The target is a recombinase family protein from an unclassified Virgibacillus, and the sequence used may be just one domain of it. The site is mostly helical, with an adjoining stretch of loop, and mixes charged and polar side chains with a few aliphatic ones.

Target sequence: MKCVAYVRTASKNNEVALTKQMEMIKEFISEKNWKLDSVYTDVESGVKVNENLHKMIEDAQKGKIDVIVAADTTRILRTKEMANVLGKLYELNKVHLITVDNRINTFLNDDITVLNVYAYLNECEAKVMSQRIKDGKRFKKQKS

Starting nanobody: EVQLVESGGGLVQAGGSLRLSCVASGIDIGSNSMAWYRQPPGNERDWVATIIGIIEAYADSVKGRFTVSRDNAKNTLYLQMNSLEPEDTATYYCWDQTNGIWGQGTLVTVSS

The two are predicted to dock like this:
Amino acid sequence: MKCVAYVRTASKNNEVALTKQMEMIKEFISEKNWKLDSVYTDVESGVKVNENLHKMIEDAQKGKIDVIVAADTTRILRTKEMANVLGKLYELNKVHLITVDNRINTFLNDDITVLNVYAYLNECEAKVMSQRIKDGKRFKKQKS
Amino acid sequence: EVQLVESGGGLVQAGGSLRLSCVASGIDIGSNSMAWYRQPPGNERDWVATIIGIIEAYADSVKGRFTVSRDNAKNTLYLQMNSLEPEDTATYYCWDQTNGIWGQGTLVTVSS
Repeated sequence: MKCVAYVRTASKNNEVALTKQMEMIKEFISEKNWKLDSVYTDVESGVKVNENLHKMIEDAQKGKIDVIVAADTTRILRTKEMANVLGKLYELNKVHLITVDNRINTFLNDDITVLNVYAYLNECEAKVMSQRIKDGKRFKKQKS
Repeated sequence: EVQLVESGGGLVQAGGSLRLSCVASGIDIGSNSMAWYRQPPGNERDWVATIIGIIEAYADSVKGRFTVSRDNAKNTLYLQMNSLEPEDTATYYCWDQTNGIWGQGTLVTVSS
């Protein structure tokens, strides 16, 4: 079974956040007696946003991935687009998704509409945070 | 240089159809993650459809009505839009997710 990790940080110099995600994922995978085949890493402030998420999806559709492990839903289910794409990967190729926080586990619950629920919640939280930043920085911050 | 040029927008009656085209240069469209977004008047840009390899994914509001496709020989991404409704009125954008490049957009207006 080909198991991969997806890790992500919003800040380019946050190696602590990436290390914590990897430690959580490696411990989780070890408890299941799985082997970690590869790791896909994204930093939001890079030139190509979500470059490695999209590469992971391409590898998955080619049959190179059986299960994707992320620390929590905010790392991988950030948009309704990603929920729908990952749902299609499960439907067509049986590519499973697990979060270490146990909110998503497609081995235990095959109703992938839950992916859309978490994507919606995560989009709403991002909008609230973006508005608070704008309210605090009246003259400079550009919305991205 | 990577460029994306959309075309095929226009005015159409509710219930009608349009096909949008996005011609790419400087990239091989068949190797990239490509998407369509739309921006309704006075609103934020919203996701419509994505194509990655053979995977096609659609927003719930357009499922069953819109189809994304590509012709690799013409290096062109398409959006076939059927059963159009006034709420589909927007500027439609082609998005190369791999390179982070947007097209200039093409306006679609659906009248009652």

Nothing here is measured in a lab; every structure and every outcome is a computational prediction. Each trial makes one substitution in the baseline, the best design so far, and is compared with it. Numbering is sequential along each chain and follows no antibody scheme.

## Trial 1: I52A

I52, in the nanobody's CDR2, rests against target I57 and V85, and its backbone hydrogen-bonds to target Q61. With I52A the design ranks far worse, and no reliable binding mode emerges. Alanine keeps the backbone groups, so the likely loss is the hydrophobic bulk that bridges the two target side chains.

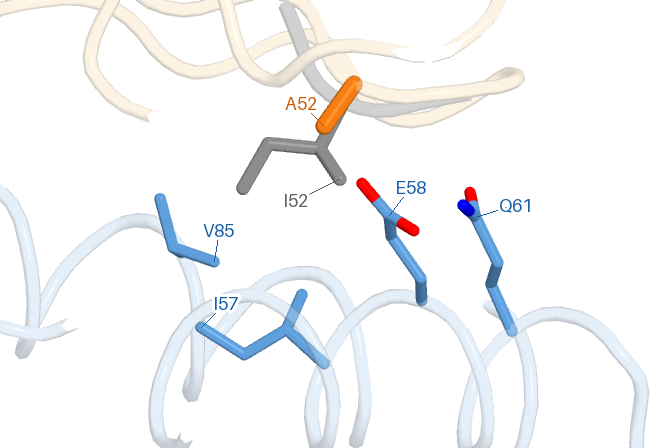
I52A overlaid on the baseline pose near target I57, E58, Q61 and V85, with the old side chain gray, the new one orange and target residues blue. The close-ups each come from a single predicted structure, whose polar contacts are dashed; the text follows the consensus of the predictions, so the two can differ.

## Trial 2: D28N

D28N removes a negative charge from a CDR1 position that has no consistent contact with the target. Predicted affinity is essentially unchanged, and the baseline stays. The asparagine finds no steady partner either, which probably explains why the charge matters so little.

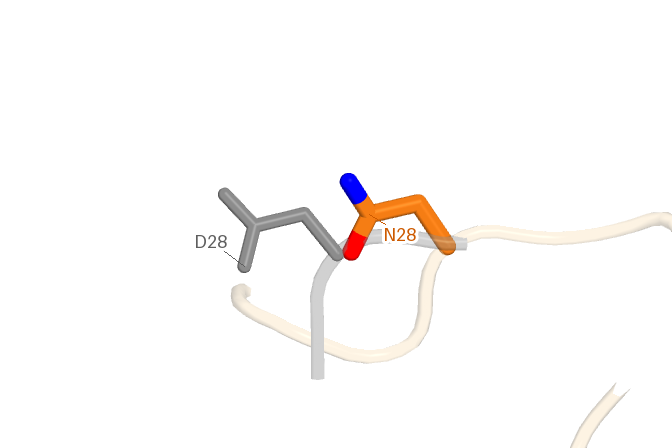
D28N, with no target residue near enough to draw.

## Trial 3: T50N

T50N replaces a CDR2 threonine that both hydrogen-bonds to target E81 and lies against it. Predicted affinity decreases sharply, and the nanobody can no longer be placed with confidence. Asparagine can also donate a hydrogen bond, so the position seems to need threonine's particular shape, with a hydroxyl and a methyl held close to the backbone.

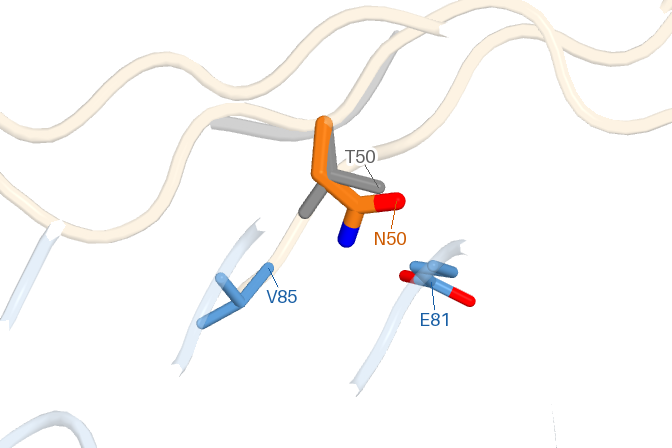
T50N overlaid on the baseline pose, beside target E81 and V85.

## Trial 4: T98N

In CDR3, T98 only grazes target K48. The T98N variant ranks better and becomes the baseline. The asparagine makes the same glancing contact, while the neighboring binder residue Q97 loses its hydrogen bond to target E81. These contacts do not explain the gain.

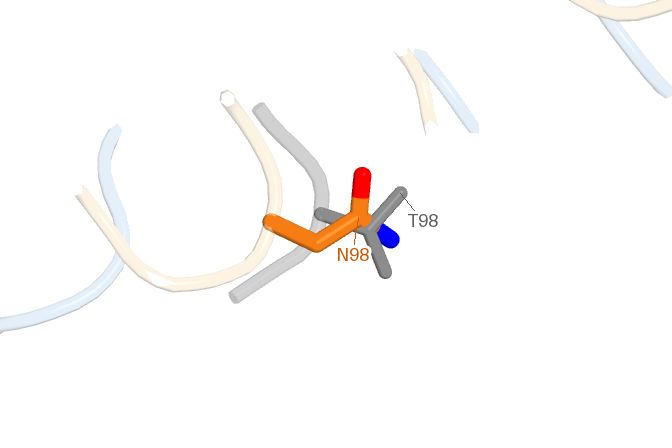
T98N, with no target residue within drawing range.

## Trial 5: T50Y

T50Y puts an aromatic ring in place of the threonine that touches and hydrogen-bonds to target E81. This ranks far worse, with no dependable pose. Tyrosine has a hydroxyl too, but carries it much farther out, and the ring is probably too large for the space.

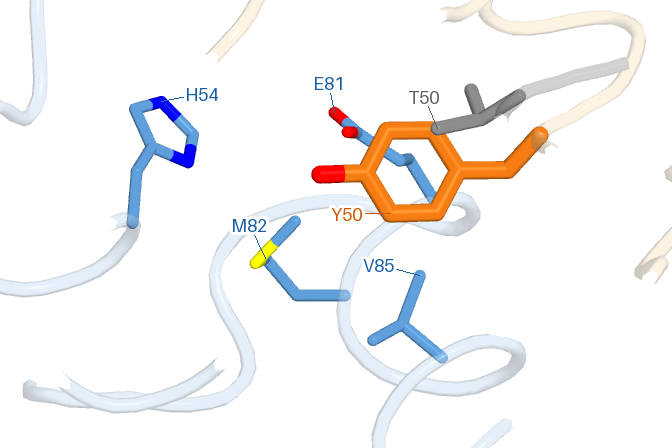
T50Y with target H54, E81, M82 and V85.

## Trial 6: I55L

I55L changes the branching of a CDR2 side chain that leans on target Q61, K88 and L89. Predicted affinity increases, and the substitution is carried forward. Leucine keeps the contacts with K88 and L89, reaches target V85, and now meets Q61 through a backbone hydrogen bond. Moving the branch one carbon outward appears to fit this greasy patch better, and may let the main chain settle against the glutamine.

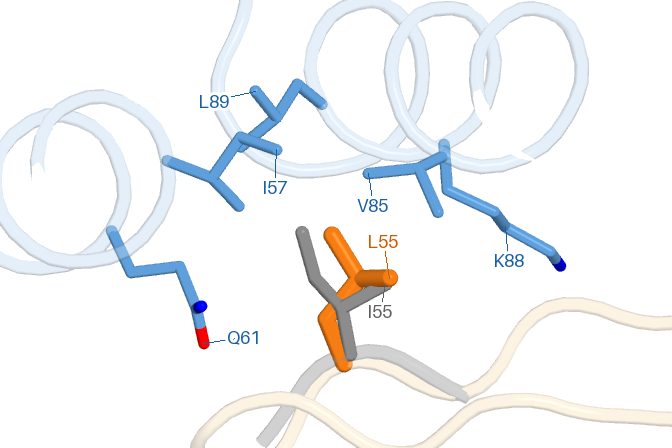
I55L with target I57, Q61, V85, K88 and L89.

## Trial 7: T50K

T50K swaps the threonine hydrogen-bonded to target E81 for a lysine. The result is a large decrease in predicted affinity and no credible docked structure. A positive charge beside a glutamate looks attractive on paper, but the long side chain probably overshoots its partner and crowds the interface.

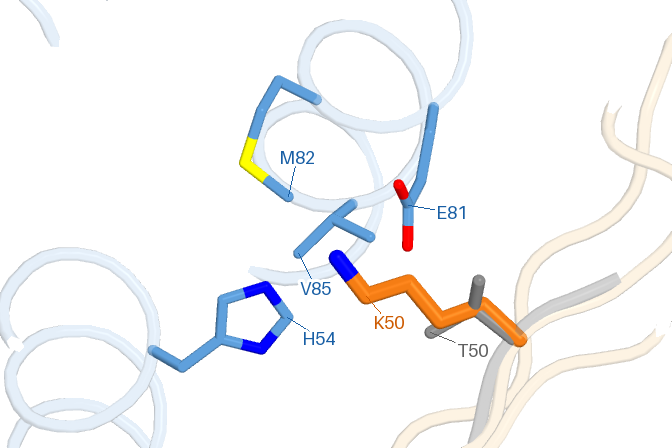
T50K superimposed on the baseline pose, near target H54, E81, M82 and V85.

## Trial 8: I54V

I54V shortens a CDR2 residue whose contact is a backbone hydrogen bond to target Q61. The design ranks worse, so isoleucine stays. Valine retains that bond, and the contacts offer no clear cause. The larger side chain may help shield the bond or support the CDR2 turn.

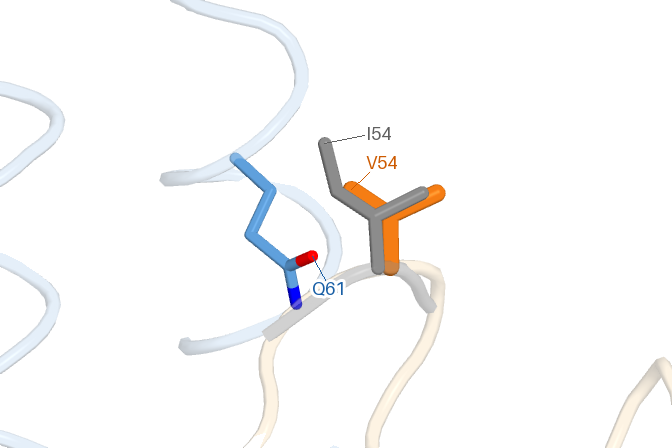
I54V beside target Q61.

## Trial 9: Q97N

In the current baseline, Q97 of CDR3 hydrogen-bonds to the backbone of target V49 and sits against target H54. Q97N, shorter by one methylene, ranks better and joins the baseline. Asparagine makes the same contacts, so any advantage presumably lies in geometry: a shorter, less flexible side chain may hold its amide more neatly against the target's loop.

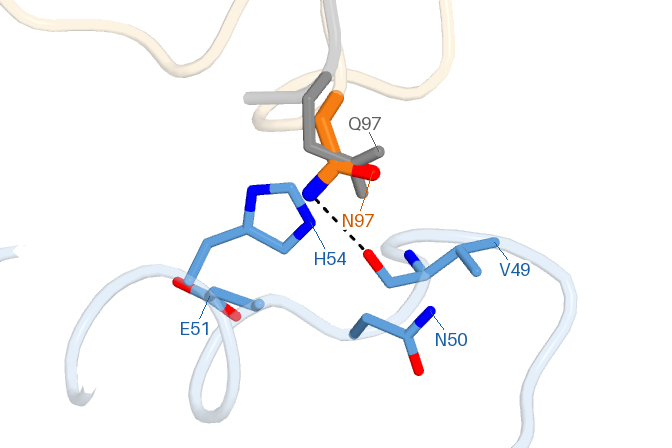
Q97N with target V49, N50, E51 and H54.

## Trial 10: N99R

N99R brings a long, positive side chain to a CDR3 position that just brushes target V47. The ranking holds about level, and the substitution is not kept. Arginine brushes target V49 instead and gains no firm partner, suggesting that this position lies on the fringe of the interface.

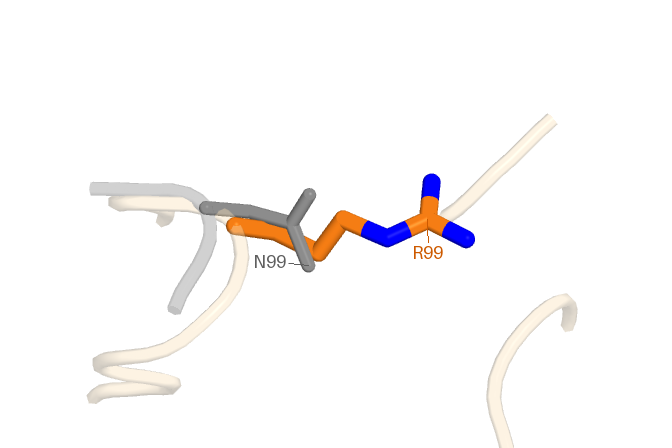
N99R, with no target residue close enough to appear.

## Trial 11: T50N

T50N is tried again, now on a baseline where the threonine contacts target V85 as well as touching and hydrogen-bonding to target E81. Once more the design ranks far worse and lacks a trustworthy pose. Threonine seems to serve a polar and a nonpolar neighbor at once, which asparagine, tyrosine and lysine apparently cannot do in so little room.

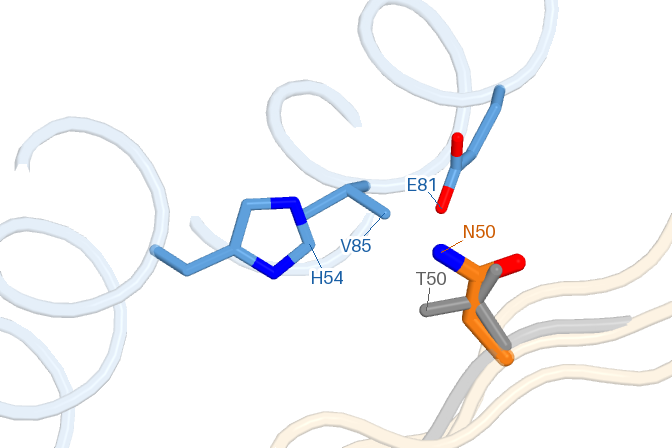
T50N laid over the baseline pose, with target H54, E81 and V85.

## Trial 12: G53S

G53, in CDR2, makes only a faint contact with target Q61. Predicted affinity decreases with G53S, and glycine is retained. Serine's contact is just as faint, so the cost may be internal to the nanobody. Glycine allows backbone angles that other residues resist, which could matter between two residues whose backbones both bond to Q61.

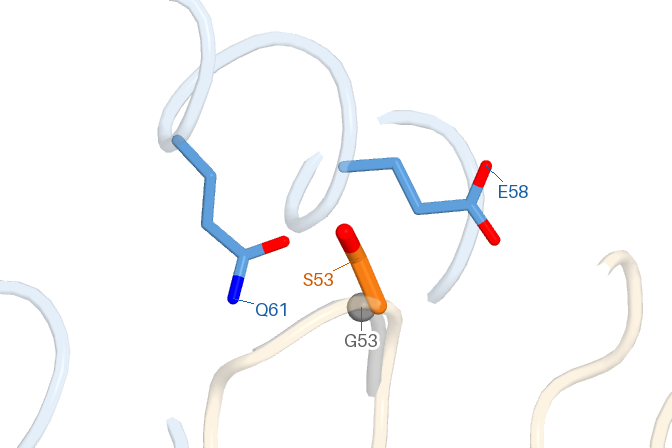
G53S near target E58 and Q61.

## Trial 13: I54L

I54L exchanges isoleucine for its isomer at a position that engages target Q61 through a backbone hydrogen bond. There is no appreciable change in rank, and the baseline stands. Leucine preserves the bond. Taken with the valine result, this suggests that side-chain size counts for more here than branching.

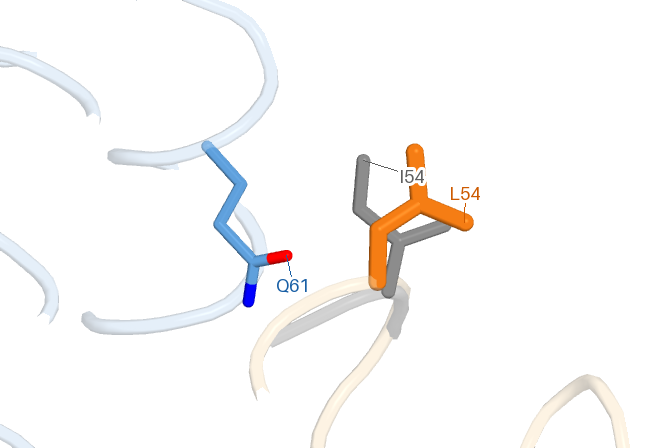
I54L beside target Q61.

## Trial 14: I52Y

I52Y enlarges a residue that is by now nestled among target H54, I57, E58 and V85, with its backbone bonded to target Q61. Predicted affinity decreases steeply, leaving no well-defined complex. With alanine apparently too small and tyrosine probably too bulky, this looks like a recess sized for a medium aliphatic side chain.

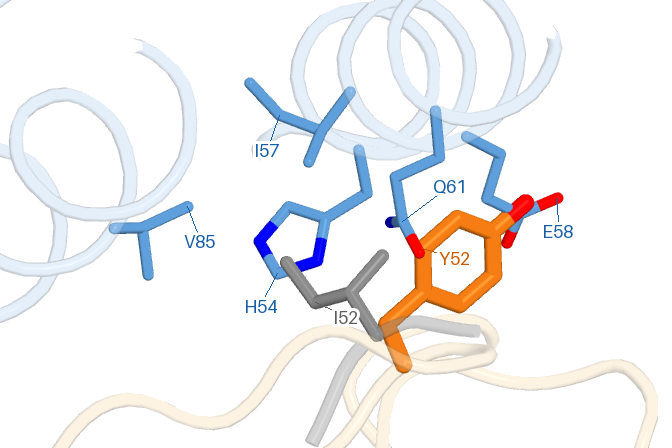
I52Y overlaid on the baseline pose, among target H54, I57, E58, Q61 and V85.

## Trial 15: L55V

L55V trims the leucine that covers target V85, K88 and L89 and hydrogen-bonds through its backbone to target Q61. The variant ranks far worse, and its placement on the target becomes uncertain. Valine branches next to the backbone, as isoleucine does, and is smaller still, so it probably cannot span the patch.

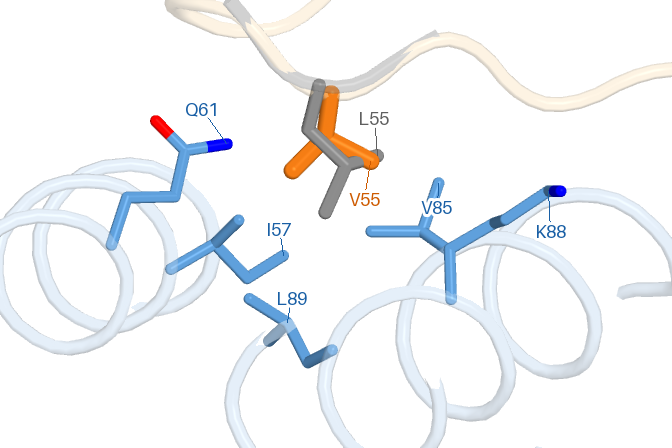
L55V with target I57, Q61, V85, K88 and L89.

## Trial 16: N97G

N97G removes the side chain that hydrogen-bonds to the backbone of target V49 and rests on target H54. A large decrease in predicted affinity follows. Glycine only skims target V49, N50 and H54, although binder N98 picks up a backbone-to-backbone hydrogen bond with V49 and another hydrogen bond with H54. Meanwhile binder I52 loses touch with H54, and binder I54 and L55 lose their backbone bonds to target Q61. The likely reading is that the nanobody shifts as CDR3 closes the gap, at the expense of CDR2.

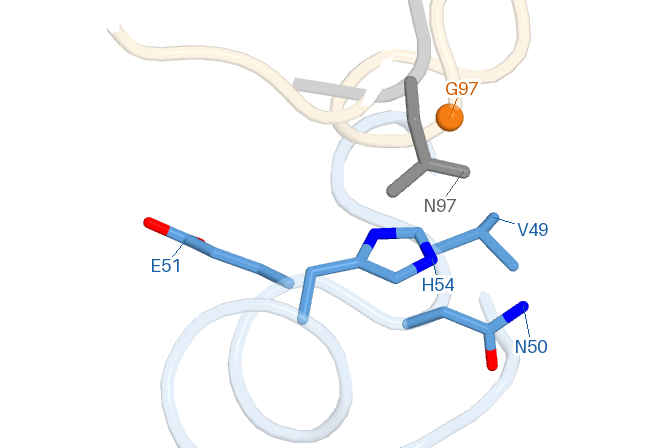
N97G with target V49, N50, E51 and H54.

## Trial 17: L55R

L55R puts a charged side chain in place of the leucine lying on target V85, K88 and L89, whose backbone bonds to target Q61. The design ranks far worse, and no convincing pose is found. Arginine is a poor match for a nonpolar patch, and its charge may also be repelled by K88.

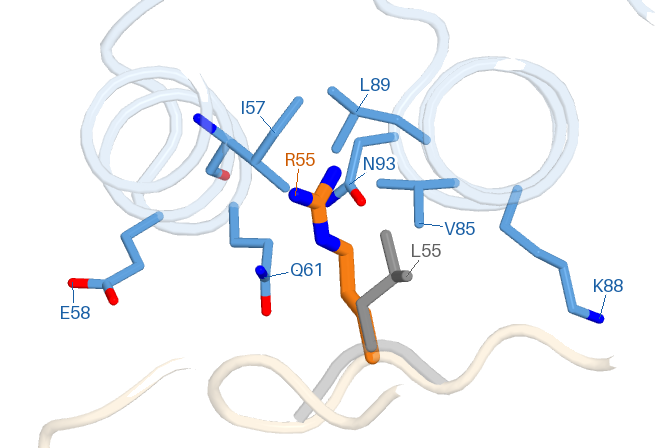
L55R superimposed on the baseline pose, near target I57, Q61, V85, K88, L89 and N93.

## Trial 18: N97R

N97R replaces the short amide that contacts target H54 and hydrogen-bonds to the backbone of target V49. Predicted affinity decreases greatly. Arginine still lies on H54 and forms a salt bridge with target E81, but the bond to V49 is gone. Binder I52 also parts from target H54 and E58, and binder I54 loses its backbone bond to target Q61. As with glycine, a change in CDR3 seems to unseat CDR2, and the new salt bridge does not make up for it.

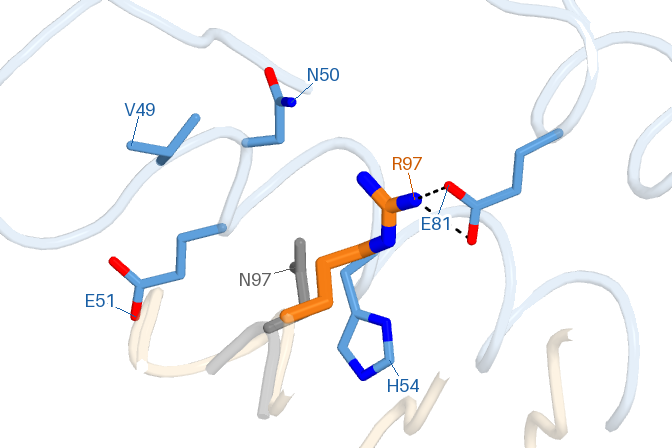
N97R with target V49, N50, E51, H54 and E81.

## What the target wants

The best design carries I55L, Q97N and T98N. It ranks far better than the starting nanobody, and its interface is predicted with confidence.

Final nanobody: EVQLVESGGGLVQAGGSLRLSCVASGIDIGSNSMAWYRQPPGNERDWVATIIGILEAYADSVKGRFTVSRDNAKNTLYLQMNSLEPEDTATYYCWDNNNGIWGQGTLVTVSS

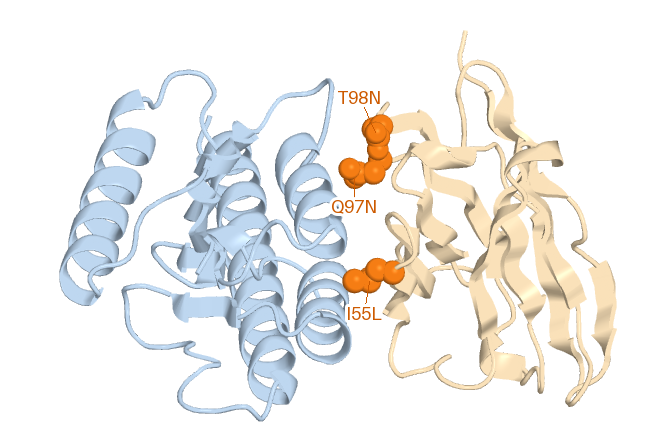
The whole final complex, with the target pale blue, the nanobody pale orange and the side chains that differ from the start as orange spheres.

The predictions favor a closely fitted CDR2 at the center of the interface. Binder position 50 does best as threonine, hydrogen-bonding to target E81 while touching V85. Position 52 suits isoleucine, set among target H54, I57, E58 and V85, and position 55 prefers leucine across target V85, K88 and L89. The backbones of binder residues 52, 54 and 55 all bond to target Q61, in a turn that favors glycine at 53 and isoleucine or leucine at 54.

In CDR3, the favored residue at 97 is asparagine, a short amide that reaches the backbone of target V49 and rests on H54. Asparagine is also preferred to threonine at 98, for reasons the contacts leave open. Binder positions 28 and 99 tolerate the substitutions tried.

Other modelled contacts surround this core, though no trial tests them. Binder S33 hydrogen-bonds to target H54, and binder A57 lies on target N84 and V85. From the framework, Y37 hydrogen-bonds to target E81, D46 forms a salt bridge with target K80, K63 hydrogen-bonds to target N84, and W47 covers target K80, E81 and N84.

The predictions argue against shrinking the hydrophobic side chains at binder positions 52, 54 and 55, removing the side chain at 97, placing aromatic rings at 50 or 52, and putting long positive side chains at 50, 55 or 97. Even with a target glutamate within reach, they favor a compact side chain that fits over a long one of opposite charge.